Shaping a nanobody against a DUF370 domain-containing protein

The target is a DUF370 domain-containing protein from Bacillota: MLLHIGGDTVVRTGDIIGIFDMDTSTVGKATRDFLTKAEQQKRVQYVNYDLPKSYVLTKETVYISPLNVSTLIKRWK

The starting nanobody, numbered sequentially along its chain, is: DVQLVESGGGLVQPGGSLRLSCAASESNYLRGIVAWYRQGPGEQRELVAVIYMNGSTRYADSVKGRFTISRDNAKNMVYLLMSNLRPEDTAVYYCNRYALEPWGQGTQVTVSS

Predicted complex (target, then binder):
């Protein structure tokens, strides 16, 4: 099953480890450090150029999505 | 905590140019993926331009061909060169990584005839 996470980007739902709110998740240093490490490992991808609202964590890639978590959950049947 | 300082904004006529600057209090903070965002009155913050670790860049359709994002790793600075400015570009401009907390105060750009 595929989840559309904004723009032209789809992700297999079986690959998704988690979906996180950008605003509430990034107030903590641990989350910022995680994203920094993922960035250094070239595992971060912007979905499009709208304001980021969520990130979708998979084994291989962290996707920065303009869709909020509630929208992504609704799309995930 | 990291502190971000945006500067270089001002009042400019349509067709004019400005260069915005972004500085961070922690060394190497701006060597990652950095973006410029903007927020007009009563609007949501929107992404304008991105510079990736390898130096590649991407732009929102509304600014393609007019804005240029760049980085000087030696000075730990990121810039946004804005050309051919339009009234629609009026906003507070912010720099950051992935829209992470915390945000800087931003720098006001006003394009008025």
């Amino acid at each position: 099953m595929l989840l559309h996470i904004g723009g032209d980007t789809v992700v297999r739902t079986g690959d998704i480890i988690g979906i996180f709110d950008m605003d509430t998740s990034t107030v903590g240093k641990a989350t910022r450090d995680f994203l920094t490490k993922a960035e250094q490992q070239k595992r971060v991808q912007y979905v499009n150029y709208d304001l980021p609202k969520s990130y979708v964590l998979t084994k291989e890639t962290v996707y920065i999505s303009p869709l909020n978590v509630s929208t992504l959950i609704k799309r995930w049947k | 905590d990291v502190q971000l300082v945006e500067s270089g904004g001002g009042l400019v006529q349509p067709g004019g140019s400005l260069r915005l600057s972004c500085a961070a209090s922690e060394s190497n903070y701006l060597r990652g993926i950095v973006a410029w965002y903007r927020q007009g009155p009563g609007e949501q913050r929107e992404l304008v331009a991105v510079i990736y670790m390898n130096g590649s860049t991407r732009y929102a359709d509304s600014v393609k061909g007019r804005f240029t994002i760049s980085r000087d790793n030696a000075k730990n600075m990121v810039y946004l060169l804005m050309s051919n400015l339009r009234p629609e570009d009026t906003a507070v401009y912010y720099c950051n990584r992935y829209a992470l907390e915390p945000w800087g105060q931003g720098t006001q750009v006003t394009v008025s005839s």

All structures and binding effects described here come from computer prediction, not from laboratory measurement.

What happens with Y52K, in the binder's CDR2? Predicted binding is weaker. Tyr52 rests against target Tyr46, whereas the lysine variant cannot be placed reliably on the target. A flexible, charged side chain is probably a poor partner for that aromatic ring.

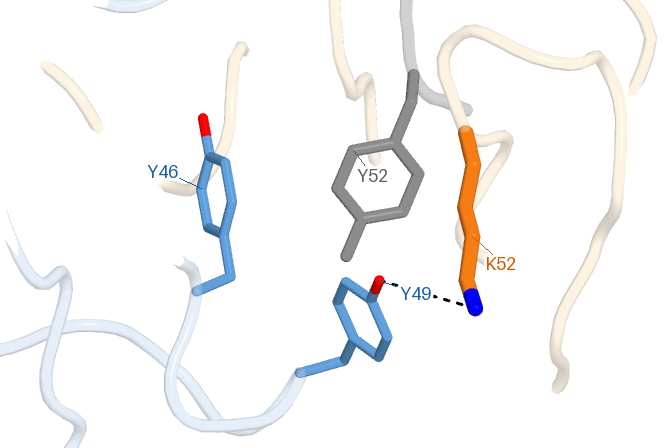
Y52K near target Tyr46 and Tyr49, with the old side chain gray, the new one orange and target residues blue. Only one of the repeated predictions is pictured each time, with dashes for its possible hydrogen bonds; the text follows the consensus of the predictions, so the two can differ.

How do Y98R and E101N fare together in CDR3? The pair ranks worse. Binder Tyr98 lies against target Leu35, Glu39 and Ile64 and hydrogen-bonds to Glu39, while binder Glu101 touches target Val27. The variant's position is uncertain. Arginine could pair with Glu39 but may suit the hydrophobic neighbors badly, though either edit could be responsible.

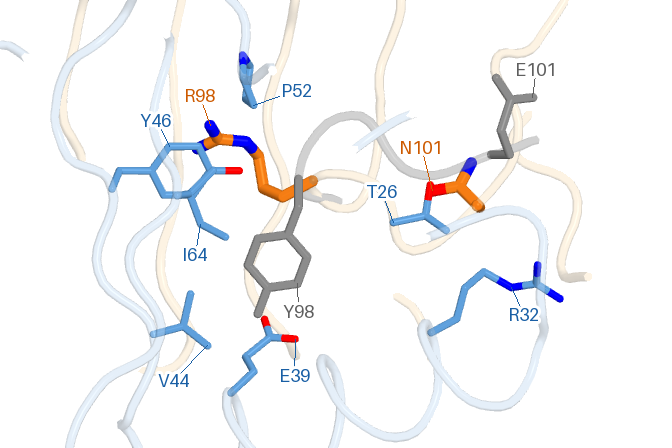
Y98R and E101N overlaid on the lead's pose, near target Arg32, Glu39 and Ile64.

What about Y52L? Predicted affinity decreases, and no dependable binding arrangement emerges. Leucine is hydrophobic, so that property alone seems insufficient to replace the tyrosine's contact with target Tyr46 in this design.

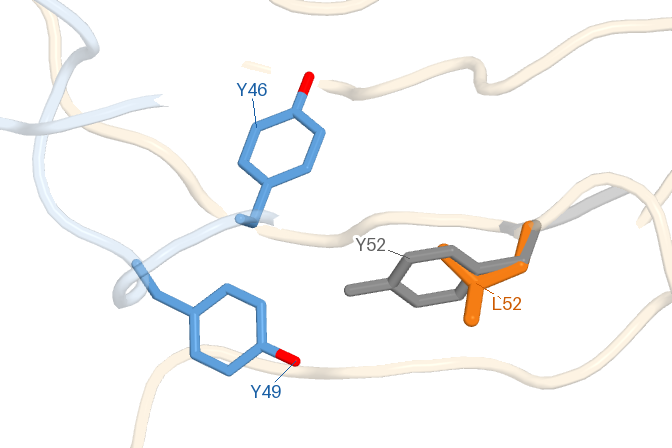
Y52L overlaid on the lead's pose, near target Tyr46 and Tyr49.

What comes of G32R and I33W in CDR1, combined with Y98W? This step is a predicted loss. Binder Gly32 only grazes target Glu39, and the backbone of binder Ile33 hydrogen-bonds to it. The variant has no reliable placement, perhaps because three larger side chains crowd the area around that glutamate.

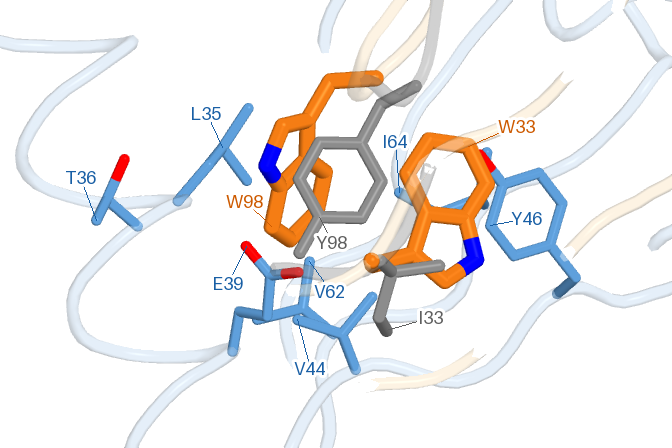
Y98W and I33W overlaid on the lead's pose, near target Leu35, Glu39 and Ile64.

How does CDR2 respond to M53T and R58V? Predicted binding is essentially unchanged. Binder Met53 leans on target Glu39, while threonine instead hydrogen-bonds to target Tyr46. At binder position 58, arginine's contact with target Tyr49 gives way to valine's contacts with Asp50 and Leu51. The exchanges may roughly balance, and the starting design remains the current lead.

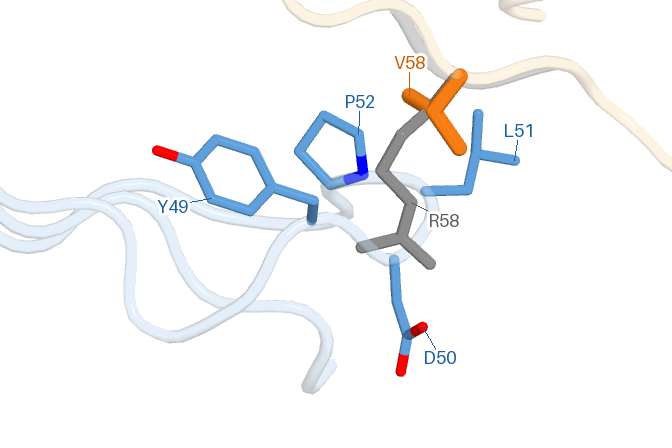
R58V beside target Tyr49, Asp50, Leu51 and Pro52, with the earlier binder overlaid on the variant's pose.

What if I33L is paired with A99L in CDR3? Predicted binding is reduced. Binder Ile33 supplies its backbone bond to target Glu39, and Ala99 just brushes target Met22. The variant's placement is too uncertain to read contacts from. Position 99 may lack room for leucine, but the two edits cannot be separated here.

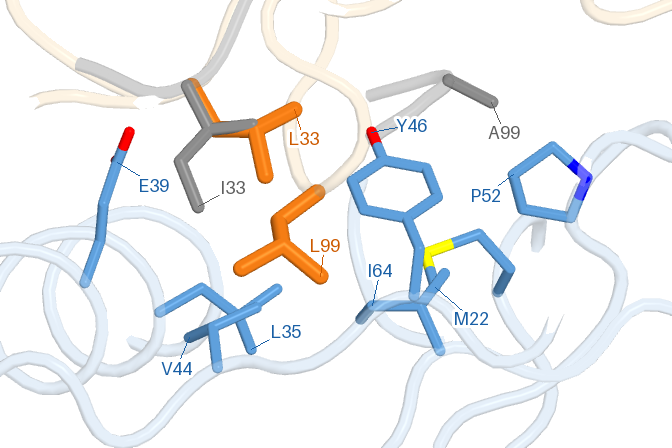
A99L and I33L overlaid on the lead's pose, near target Met22, Glu39 and Ile64.

What do M53W and R58Y do? They rank worse together. Aromatic rings replace the flexible binder side chains that meet target Glu39 and Tyr49, and no trustworthy complex is predicted. Since smaller residues are tolerated at these same positions, bulk is a plausible cause.

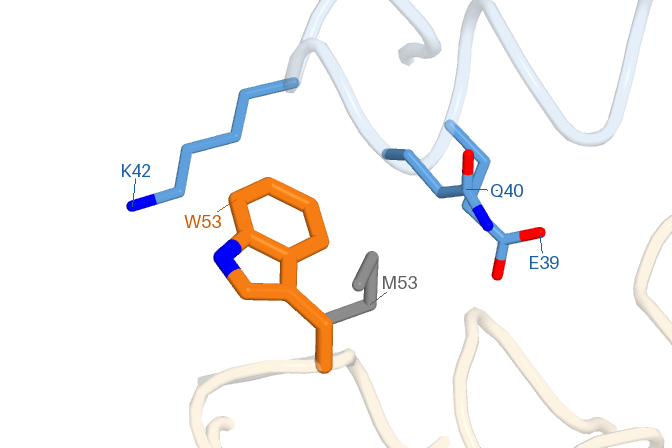
M53W overlaid on the lead's pose, near target Glu39, Gln40 and Lys42.

How about I33V with L100Q in CDR3? Predicted affinity falls. Binder Leu100 sits against Arg32 and Leu35 on a target helix, and glutamine puts a long polar group there, while valine shortens the side chain at 33. With the variant's position unresolved, the contacts do not reveal which edit matters.

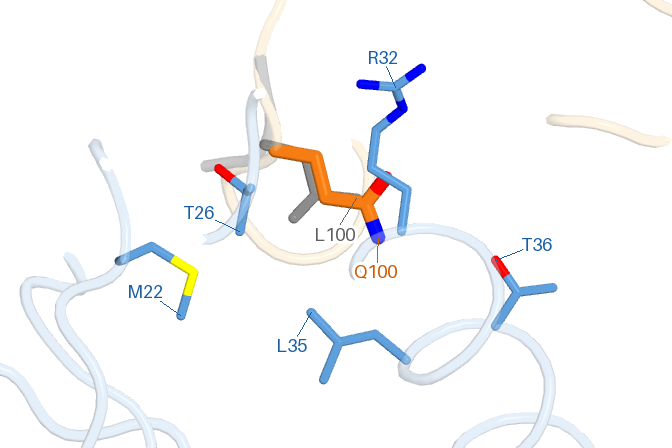
L100Q overlaid on the lead's pose, near target Arg32, Leu35 and Thr36.

Where do G32N and L100I take the design? Predicted binding is weaker, with no clear docking position. Asparagine adds a side chain next to target Glu39 and removes glycine's backbone freedom. Isoleucine branches closer to the backbone than leucine, which could alter the fit against target Arg32 and Leu35.

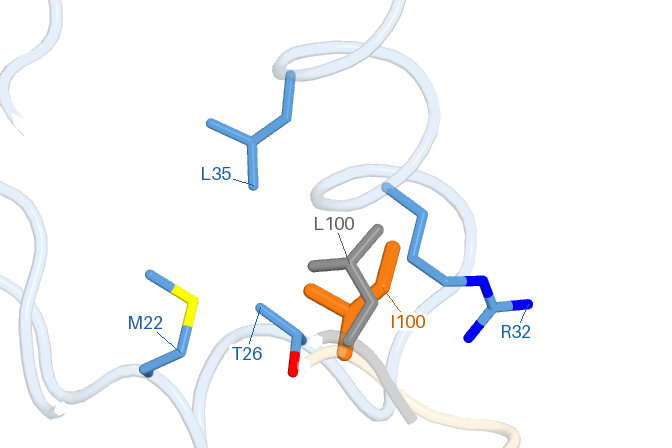
L100I overlaid on the lead's pose, near target Arg32 and Leu35.

What follows from R58Y together with R97P and Y98R in CDR3? The result is a predicted loss. Binder Arg97 forms a salt bridge with target Glu39, which proline cannot do. The same step replaces the well-connected Tyr98 and alters the residue facing target Tyr49, so there are several possible reasons why the variant cannot be confidently placed.

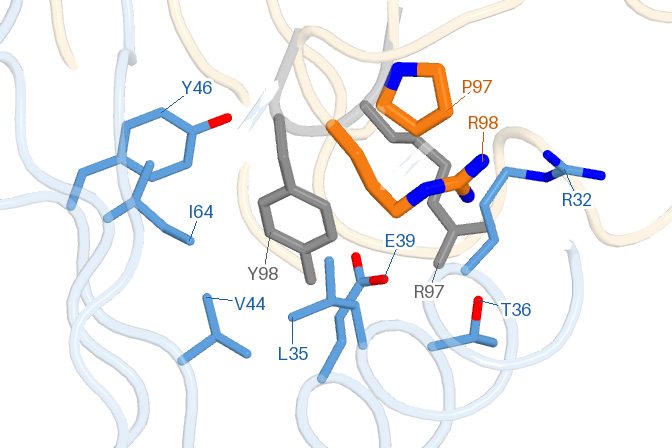
Y98R and R97P overlaid on the lead's pose, near target Leu35, Glu39 and Ile64.

And V50F in CDR2, along with R58W and R97H? The variant ranks worse, and its binding arrangement is unclear. Binder Val50 has no consistent target contact at this stage. Large rings at 50 and 58 may be hard to accommodate, and histidine, shorter and mostly neutral, is unlikely to reproduce Arg97's salt bridge with target Glu39.

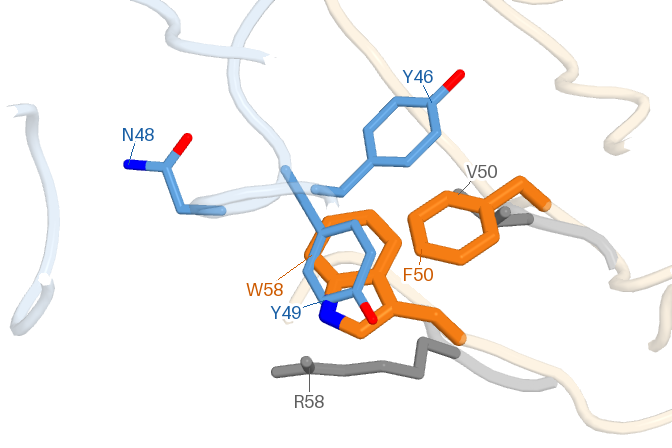
R58W and V50F overlaid on the lead's pose, near target Tyr46, Asn48 and Tyr49.

What is the effect of I33L with Y52F? Predicted binding is improved, and this variant becomes the current lead. Binder Leu33 keeps the backbone bond to target Glu39 and also reaches Ile64. Binder Phe52 stays against target Tyr46 and adds Pro52, while binder Tyr98 picks up target Met22. Closer hydrophobic packing is a likely explanation, though neither edit can be credited alone. The earlier loss with I33L may therefore reflect its partner, A99L.

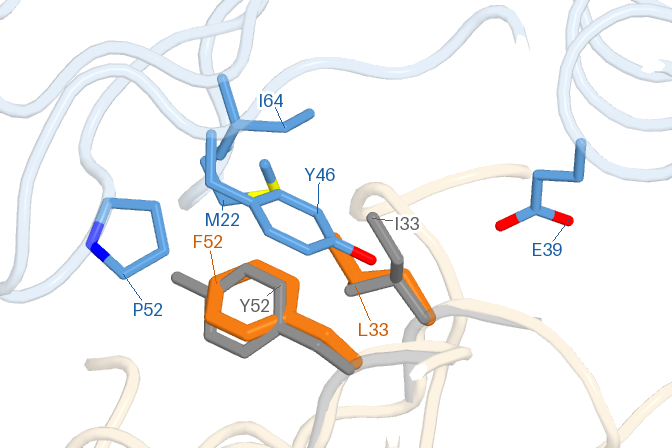
Y52F and I33L near target Glu39, Tyr46, Pro52 and Ile64, with the earlier binder overlaid on the variant's pose.

How does the current lead respond to Y98H? Predicted affinity decreases sharply. Binder Tyr98 now touches target Met22, Leu35, Glu39, Tyr55 and Ile64, with a hydrogen bond to Glu39 and a backbone one to Tyr55. With histidine, the complex is no longer reliably predicted. The smaller, more polar ring probably cannot both fill this hydrophobic site and reach the glutamate.

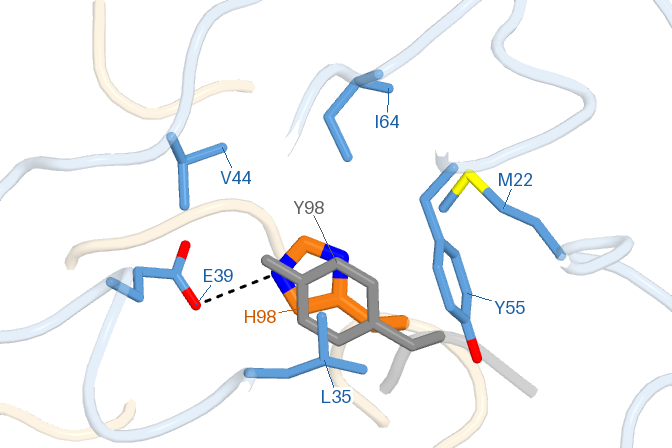
Y98H among target Met22, Leu35, Glu39, Tyr55 and Ile64.

What does G32H do on its own? It ranks worse. Histidine makes fuller contact with target Glu39 than the binder's glycine does, so the contacts do not explain the result. CDR1 may need glycine's flexibility, which would also fit the losses in the steps containing G32R and G32N.

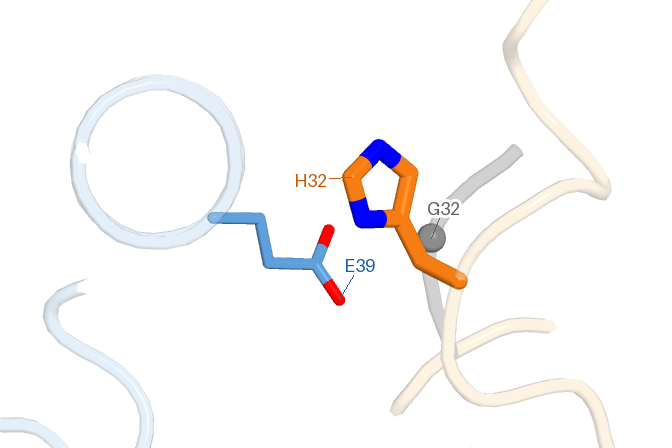
G32H beside target Glu39.

What happens with L100S? Predicted binding is stronger, making this the current lead. Binder Leu100 meets target Val27, Arg32 and Leu35, and serine keeps the first two. Binder Leu33 loses target Ile64, but hydrogen bonds appear from binder framework Arg45 to the backbone of target Ser25, and between the backbones of binder Ala99 and target Val27. A small side chain may let CDR3 settle against this target loop in a way that the larger glutamine and isoleucine would not.

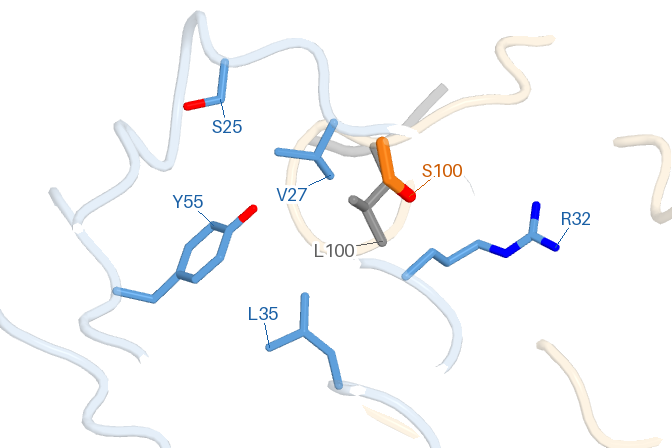
L100S near target Ser25, Val27, Arg32 and Leu35.

How do F52I, M53Q and R58I fare together? They bring a predicted gain and are carried into the current lead. Binder Ile52 keeps target Tyr46 and trades Pro52 for Tyr49, while Gln53 touches target Glu39 as methionine did. Binder Arg58 had come to contact target Tyr49, Asp50 and Leu51 and to hydrogen-bond to the Tyr49 backbone. Isoleucine gives up that bond and Asp50, and nestles against Tyr49, Leu51 and Pro52.

Elsewhere, binder Leu33 gains target Met22 and Tyr46, and binder Glu101 gains target Thr26. Compact hydrophobic residues seem to suit the target's Tyr49 to Pro52 loop, but the credit belongs to the group. Given the loss with Y52L, position 52 probably depends on side-chain shape or on its neighbors.

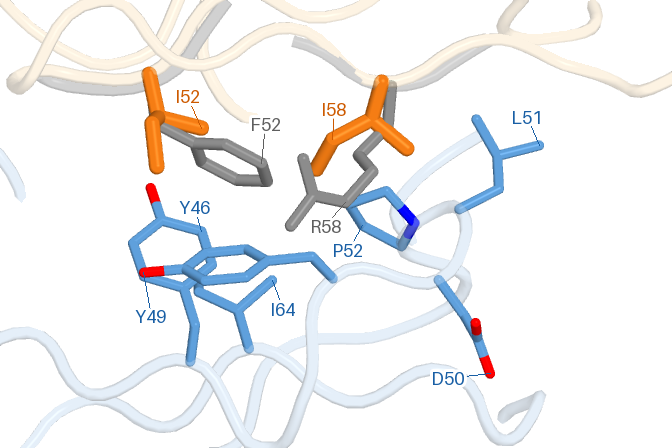
R58I and F52I near target Tyr46, Tyr49, Leu51 and Pro52.

What about V50W? Predicted binding is greatly reduced. Binder Val50 now sits against target Pro52, and the tryptophan variant has no dependable placement. The large ring probably overfills a space that valine fits.

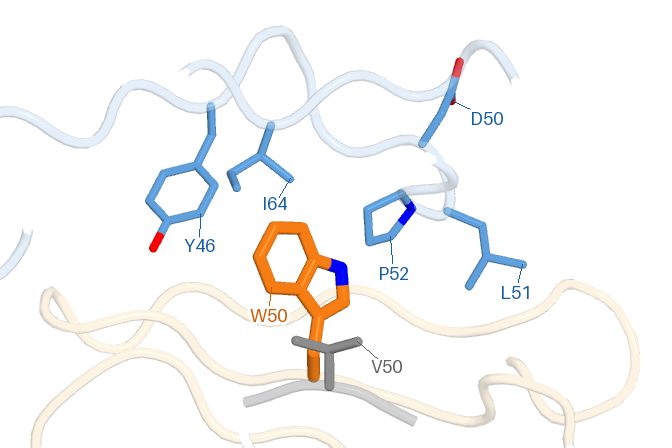
V50W near target Tyr46, Leu51, Pro52 and Ile64.

The best design overall carries I33L, Y52I, M53Q, R58I and L100S. It ranks far better than the start, and its interface is confidently predicted. Its sequence is: DVQLVESGGGLVQPGGSLRLSCAASESNYLRGLVAWYRQGPGEQRELVAVIIQNGSTIYADSVKGRFTISRDNAKNMVYLLMSNLRPEDTAVYYCNRYASEPWGQGTQVTVSS

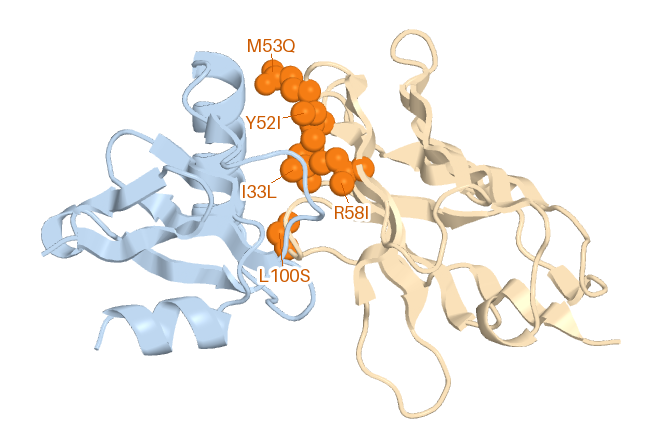
The final complex, with the target pale blue, the binder pale orange and side chains that differ from the start as orange spheres.

For this target, the predictions favor a binder centered on target Glu39 and the hydrophobic surface beside it. Binder Tyr98 has the clearest support, covering target Met22, Leu35 and Tyr55 while hydrogen-bonding to Glu39. Binder Arg97 adds a salt bridge to that glutamate, and the backbone of Leu33 adds a hydrogen bond. Moderately sized hydrophobic residues at binder positions 33, 50, 52 and 58 suit target Met22, Tyr46 and the Tyr49 to Pro52 loop. A small serine at binder position 100 is favored where CDR3 forms backbone bonds with target Val27, and binder framework Tyr37, Arg45 and Leu47 hold the target's Met22 to Ser25 stretch.

The predictions argue against replacing binder Tyr98 or Gly32, putting lysine at 52, or placing tryptophan at 50. Large rings at 53 and 58 and the removal of Arg97 also look unfavorable, though these appear only alongside other edits.